An aspartate on a strand of the target, with a glutamate and several aromatic side chains nearby, is where a loop of this 85-residue minibinder comes to rest. The target is a bacterial DUF2442 domain-containing protein. Every structure and every effect on binding described here is computed, not measured.

Target sequence: MVKVISADPVENYKLKVVLSSGKQGIFDVAPYLDRGVFHELKDHDYFRRVKVAFGGVIWPHEQDFSADTIEFELREEVPSSTCKTSAA

Starting binder: SELSEEVIEEVEEAFEEAIEIVKERYPDASLRFRQVKALEILREMLKGFEARIAERAKEIFIESFHQTPETRKRLVRRGLRELLQ

Computed backbone of the complex, before any changes:
């Protein structure tokens, strides 16, 4: 079961994500901002309050993304040039 | 009531089963394709339910497909409790 290890908010409604599989890259939240509860994420100060929880990422008012969604949509960065953290 | 909670639990279980089925059947398909197929499966699972329950459940499913199982469960409980009171 893949989990999110870390998620850091960056510009233009993106998260820099590391997964337990070792895969890492950019998850783009922008396509979801028109949907119901996700509209609140348009506020940049609120967007930055993201945390890792339930294996995915969550914001305080019940906006979250499952690890499956993140893994599938992740725009992978060059993995061979990054120093992999040893698996725990 | 206990009957309302049983219906809600059945809907919660149907959500997760539909998602698991499409993950197994279409492991390489896009998330949009899987969402469409999971909704089709969910619609079949809900055929025996009262129409207003099935329609509300489908709305919640579409909105929460990309969210965590914990949040989907919470959204189902809230949405159906509001409907059934």
């Amino acid at each position: 079961m893949v989990k999110v290890i870390s998620a850091d908010p960056v510009e233009n409604y993106k998260l820099k994500v590391v997964l337990s599989s070792g895969k890492q890259g950019i998850f783009d939240v922008a396509p979801y901002l028109d949907r119901g509860v996700f509209h609140e994420l348009k506020d940049h100060d609120y967007f930055r309050r993201v945390k890792v929880a339930f294996g995915g990422v969550i914001w305080p008012h019940e906006q979250d993304f499952s690890a499956d969604t993140i893994e599938f949509e992740l725009r992978e960065e060059v993995p061979s040039s990054t120093c992999k953290t040893s698996a725990a | 009531s206990e009957l309302s909670e049983e219906v809600i639990e059945e809907v919660e279980e149907a959500f997760e089963e539909a998602i698991e089925i499409v993950k197994e059947r279409y492991p390489d398909a896009s998330l949009r394709f899987r969402q469409v197929k999971a909704l089709e499966i969910l619609r079949e699972m809900l055929k025996g339910f009262e129409a207003r329950i099935a329609e509300r459940a489908k709305e919640i499913f579409i909105e929460s497909f990309h969210q965590t199982p914990e949040t989907r469960k919470r959204l189902v409980r809230r949405g159906l409790r509001e409907l059934l009171q």

That aspartate is Asp64, and it hydrogen-bonds with the binder's Gln67, Thr68 and Thr71. Beside them, the binder's His66 lies against the target's Tyr32, Phe65 and Thr69. The binder's Leu31 and Arg34 cover the target's Phe72, while salt bridges join binder Lys23 to target Asp68, and binder Arg74 and Arg78 to target Glu62. All mutations are in the binder, and each variant is compared with the reference, the best design up to that point.

The first variant has lysine in place of Leu31, leucine in place of Thr68 and asparagine in place of Arg78. It comes out far behind in the prediction. No reliable bound arrangement emerges, so only the old contacts offer clues. The mutations put a charge where leucine covered the target's Phe72, remove a hydroxyl bonded to its Asp64 and take a partner from its Glu62. Any of these could contribute.

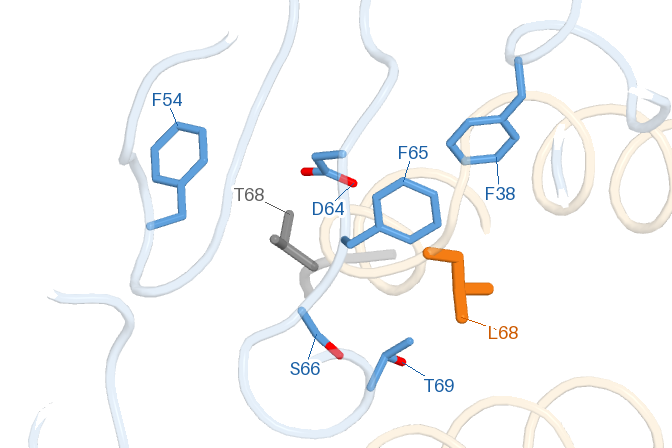
Leucine in place of Thr68, overlaid on the reference pose, with the old side chain gray, the new one orange and target residues including Phe54, Asp64 and Ser66 blue. Each close-up shows one of several predicted models, with close polar atoms joined by dashes; the text follows the consensus of the predictions, so the two can differ.

Asparagine in place of Lys23, together with leucine in place of Thr68, also comes out far behind, again without a trustworthy pose. Neutral asparagine cannot reproduce the lysine's salt bridge to the target's Asp68. Suspicion falls on the leucine shared with the previous variant, although neither isolates it.

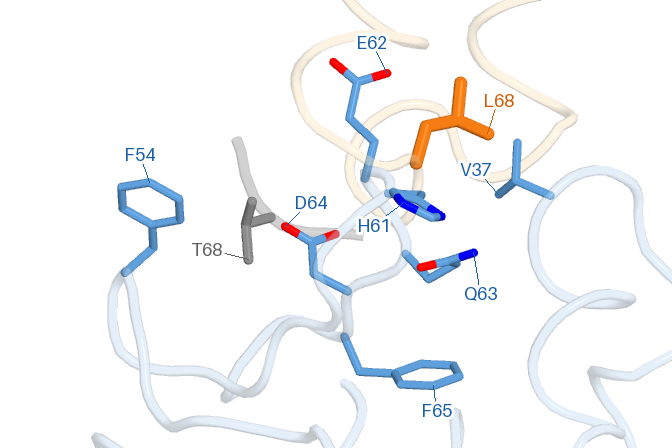
Leucine in place of Thr68, overlaid on the reference pose near the target's Phe54, Glu62 and Asp64.

With serine in place of Gln67, the design falls behind in the prediction and cannot be placed on the target with confidence. Glutamine lies against the target's Phe38 and Asp64, hydrogen-bonding to that aspartate and to the backbone of Glu62. Serine is polar too, but probably too short to fill this space.

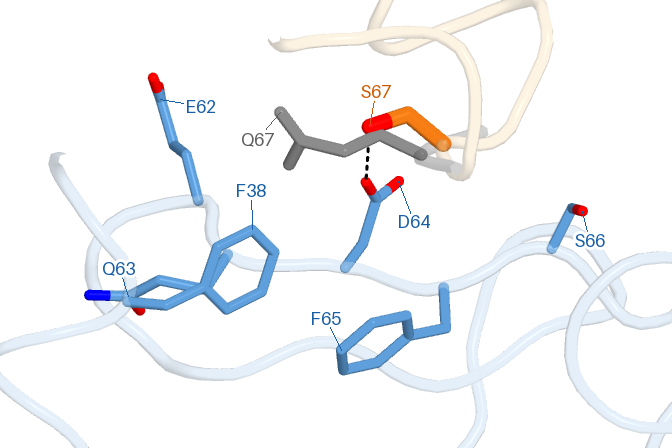
Serine in place of Gln67, with the target's Phe38, Glu62 and Asp64.

Methionine in place of Thr68 puts the design far behind, with its pose uncertain. This time the mutation stands alone. Threonine bonds to the target's Asp64 through both backbone and side chain, whereas methionine has no hydroxyl and needs more room. The position seems to call for a small hydrogen-bond donor.

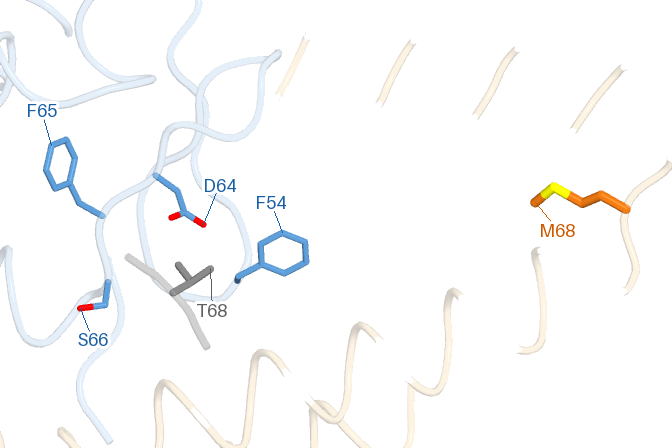
Methionine in place of Thr68, overlaid on the reference pose beside the target's Phe54, Asp64, Phe65 and Ser66.

Alanine in place of Lys58, in the binder's third helix, comes out ahead in the prediction and becomes the reference. Neither residue makes lasting contact with the target, so the interface does not explain the gain. Alanine favors helices and may steady the one leading into the binding loop.

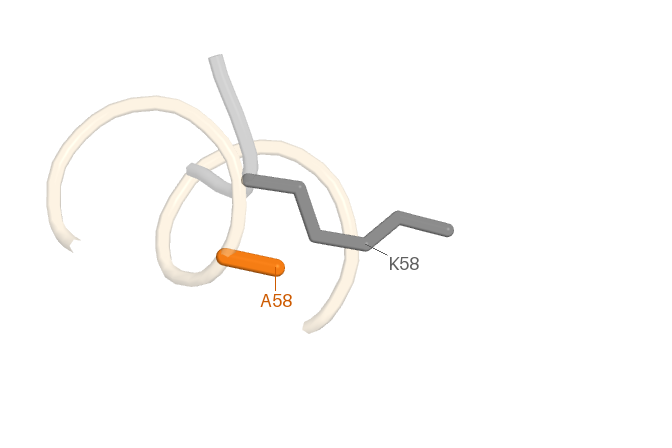
Alanine in place of Lys58, with no target residue close enough to show.

The next variant, with asparagine in place of Phe65 and threonine in place of Gln67, lands far behind and yields no dependable pose. The binder's Phe65 has no regular contact with the target, though its ring may support the binder's own fold. Threonine, like serine, may be too short to reach the target's Phe38. The two effects cannot be separated.

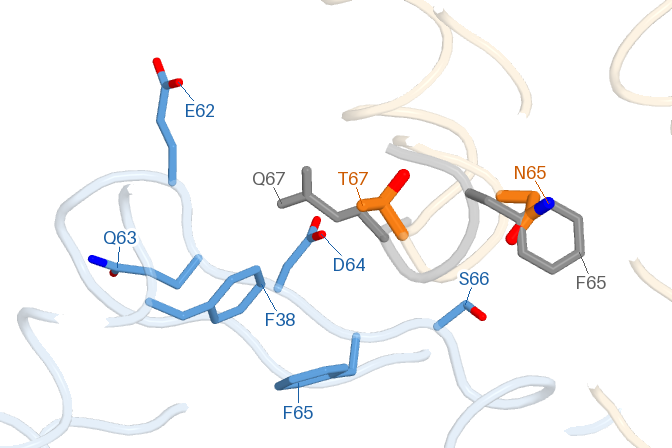
Threonine in place of Gln67 and asparagine in place of binder Phe65, near the target's Phe38, Glu62 and Asp64.

Aspartate in place of Arg32 moves the design ahead in the prediction and is carried forward. The arginine, in the second helix, has no consistent partner on the target, while the aspartate forms a salt bridge with the target's Arg35. Reversing the charge probably helps by giving that positive side chain a complementary neighbor.

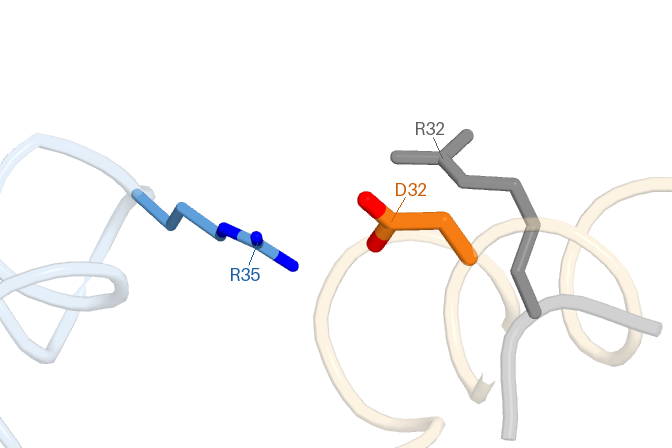
Aspartate in place of Arg32, with the target's Arg35.

Methionine in place of Gln67 and serine in place of Thr68 together come out ahead, and both join the reference. Methionine gives up the glutamine's hydrogen bonds but still rests on the target's Phe38 and Asp64, suggesting that reach matters more than polarity here. Serine stays against the target's Phe54 and, although it loses threonine's packing on Asp64 and Ser66, preserves the hydrogen bonds to Asp64. The binder's Glu63 also settles against the target's Val37. Neither mutation can be credited alone.

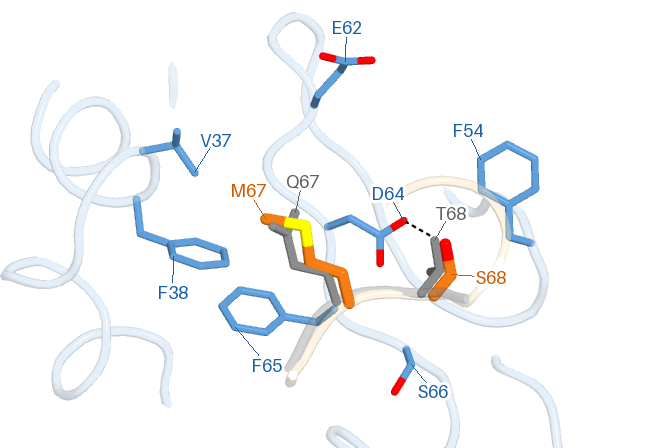
Methionine in place of Gln67 and serine in place of Thr68, among the target's Val37, Phe38, Phe54 and Asp64.

A variant with glutamate in place of Ala29, threonine in place of Ser64 and phenylalanine in place of His66 comes out ahead in the prediction, and all three are kept. Position 29 only grazes the target's Phe72 before and after, and binder position 64 stays out of the interface. Phenylalanine retains histidine's packing on the target's Tyr32 and Thr69 and adds its Phe65, which the outgoing reference does not engage from this position. The backbones remain paired at the target's Ser66, although another hydrogen bond to that residue goes, as does the contact between binder Ser68 and target Phe54. A nonpolar ring plausibly suits this aromatic patch, but its contribution is not isolated.

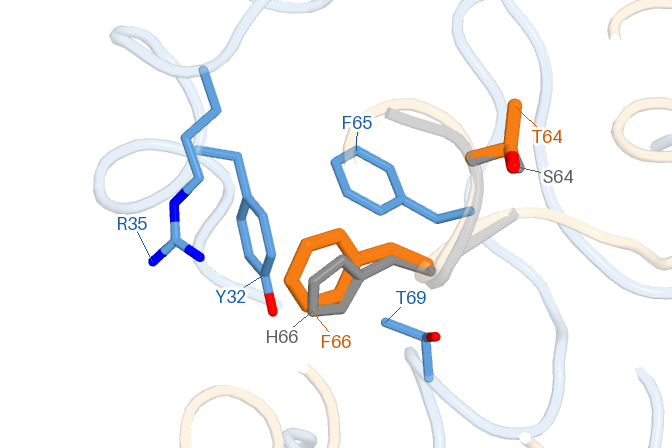
Phenylalanine in place of His66 and threonine in place of Ser64, with the target's Tyr32, Arg35, Phe65 and Thr69.

Leucine in place of Met45, arginine in place of Ala54 and valine in place of Glu63 leave the prediction about level, so the reference stands. Binder positions 45 and 54 have no sustained contact with the target, and either side chain at 63 merely brushes its Val37 and Phe38.

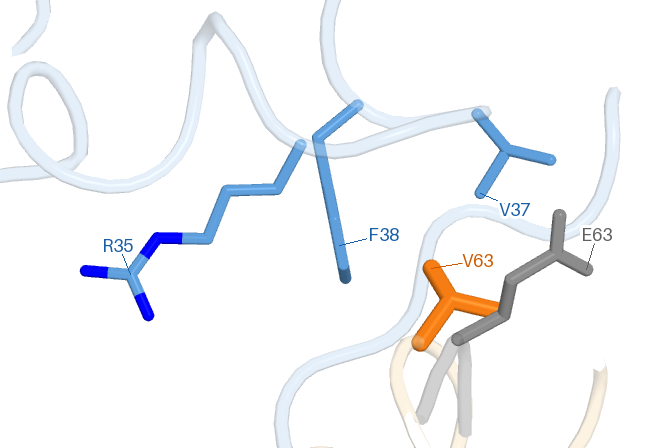
Valine in place of Glu63, near the target's Arg35, Val37 and Phe38.

With lysine in place of Gln35 and histidine in place of Leu75, the design comes out behind. The glutamine only skims the target's Arg35, and lysine brings a like charge close to it. Histidine, in the fourth helix, makes fuller contact with the target's Glu62 than leucine does. Repulsion is a reasonable explanation, though the histidine may carry a cost too.

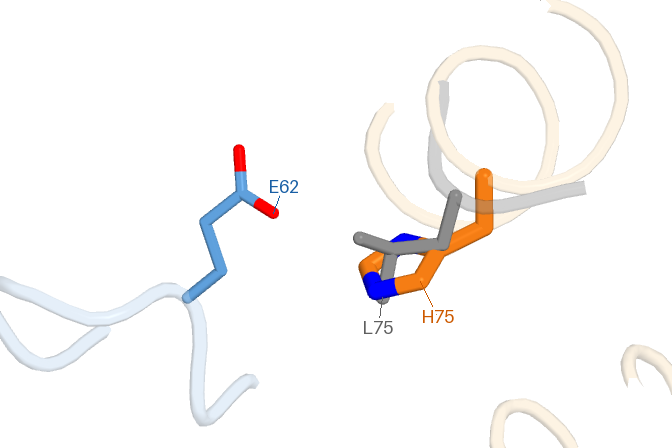
Histidine in place of Leu75, beside the target's Glu62.

Alanine in place of Val22 comes out roughly even with the reference and is not adopted. This first-helix position does not engage the target with either residue, and the binder appears to tolerate the smaller side chain.

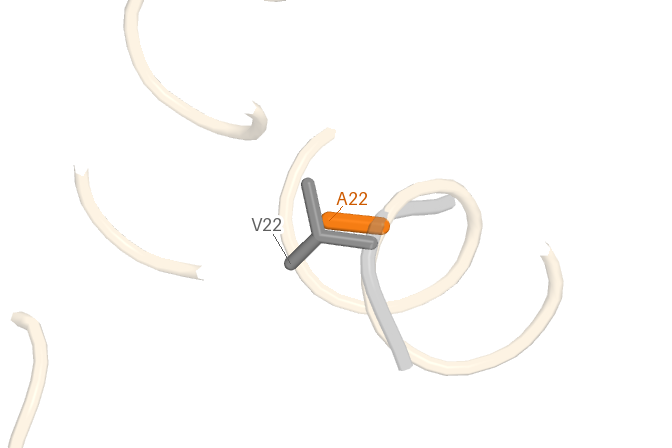
Alanine in place of Val22, with no target residue near enough to draw.

Combining glutamate in place of Leu31, proline in place of Phe66 and threonine in place of Ser68 leaves the design far behind in the prediction. Glutamate trades leucine's packing on the target's Thr69, Phe72 and Glu73 for hydrogen bonds, and sets its negative charge beside Glu73. Proline keeps the contacts of the ring it replaces and adds the target's Phe38, though it may strain the loop. Threonine maintains the bonds to the target's Asp64 and served in earlier references, making it the least likely cause. A new hydrogen bond from binder Gln35 to target Arg35 does not rescue the variant.

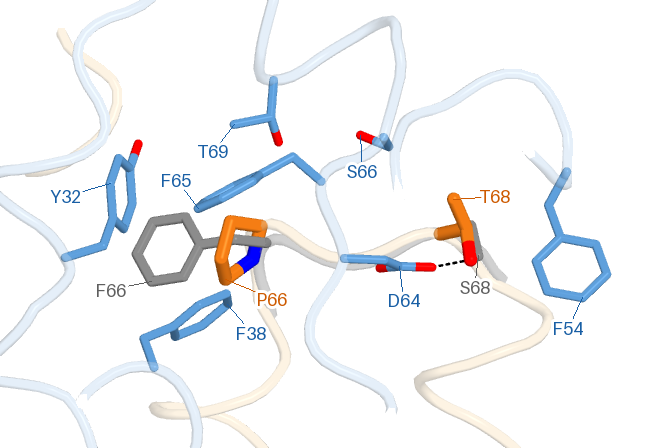
Proline in place of Phe66 and threonine in place of Ser68, with target residues including Tyr32, Phe38, Asp64 and Thr69.

Aspartate in place of Ser68 comes out far behind. The backbone still bonds to the target's Asp64, and the new side chain lies against its Phe54 and Ser66, but the side-chain hydrogen bond to Asp64 is gone. A carboxylate cannot donate that bond and may be repelled by the neighboring acid. Like the leucine and methionine variants, this points to a need for a small side chain with a hydroxyl.

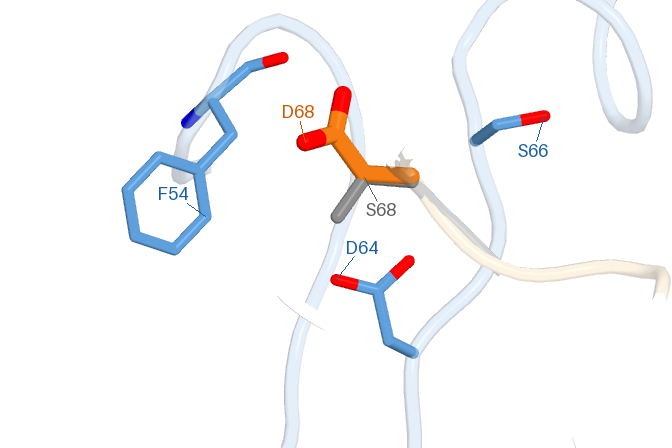
Aspartate in place of Ser68, with the target's Phe54, Asp64 and Ser66.

The prediction is essentially unchanged with valine in place of Ile53, and the reference is retained. This third-helix mutation shortens a branched, nonpolar side chain by one carbon, and neither version holds a contact with the target.

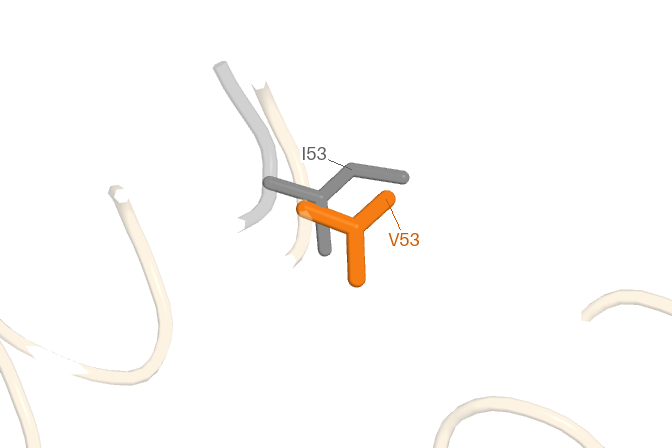
Valine in place of Ile53, with no target residue close enough to appear.

Lysine in place of Leu31, tryptophan in place of Phe66 and alanine in place of Arg78 come out far behind together. Lysine still lies on the target's Thr69 and Phe72 and hydrogen-bonds to the former, but leaves Glu73. Tryptophan keeps the backbone bonds and the contact with the target's Tyr32, yet no longer packs against its Phe65 or Thr69, perhaps because the ring is too large. Alanine forfeits a salt bridge to the target's Glu62, and binder Ser68 slips off target Ser66. The setback cannot be assigned to any one mutation.

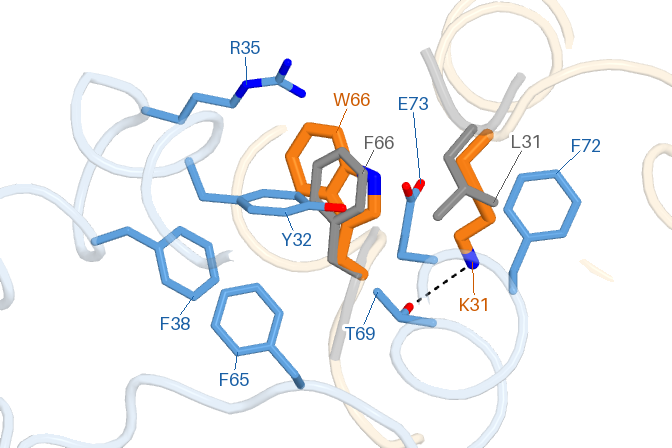
Tryptophan in place of Phe66 and lysine in place of Leu31, with target residues including Tyr32, Phe65, Thr69 and Phe72.

The best design overall is the ninth variant, which comes out far ahead of the starting binder in the prediction and has a confidently modelled interface. Its accumulated mutations give it Glu29, Asp32, Ala58, Thr64, Phe66, Met67 and Ser68.

Final binder: SELSEEVIEEVEEAFEEAIEIVKERYPDESLDFRQVKALEILREMLKGFEARIAERAAEIFIETFFMSPETRKRLVRRGLRELLQ

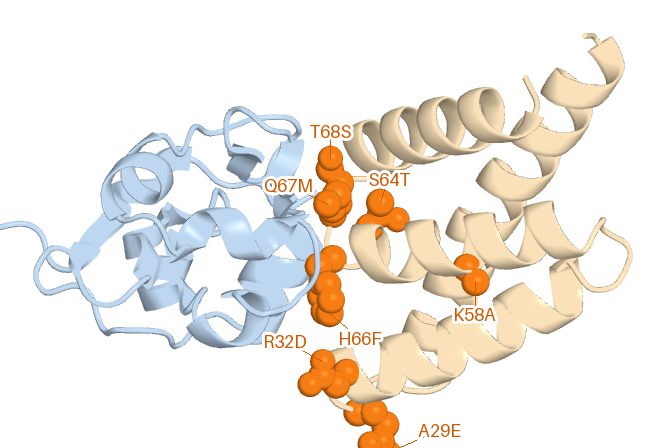
The final complex, with the target pale blue, the binder pale orange and side chains that differ from the start as orange spheres.

Against this target, the predictions favor a binder loop fitted closely around Asp64. Binder position 68 does best with serine or threonine, whose hydroxyl joins that of Thr71 in bonding to the aspartate. Position 67 appears to need a long side chain, such as methionine or glutamine, that reaches the target's Phe38. At position 66, the best design pairs its backbone with the target's Ser66 and lays a phenylalanine against the target's Tyr32, Phe65 and Thr69.

Around the loop, the favored design keeps Leu31 and Arg34 on the target's Phe72 and rests Glu70 on its Phe54. It also matches charges: binder Lys23 with target Asp68, binder Asp32 with target Arg35, and binder Arg74 and Arg78 with target Glu62. The predictions argue most clearly against a bulky or acidic residue at binder position 68 and a short one at 67. Less certainly, since those mutations come in combinations, they discourage a charge at binder position 31, lysine at 35, proline or tryptophan at 66, and giving up the salt bridges.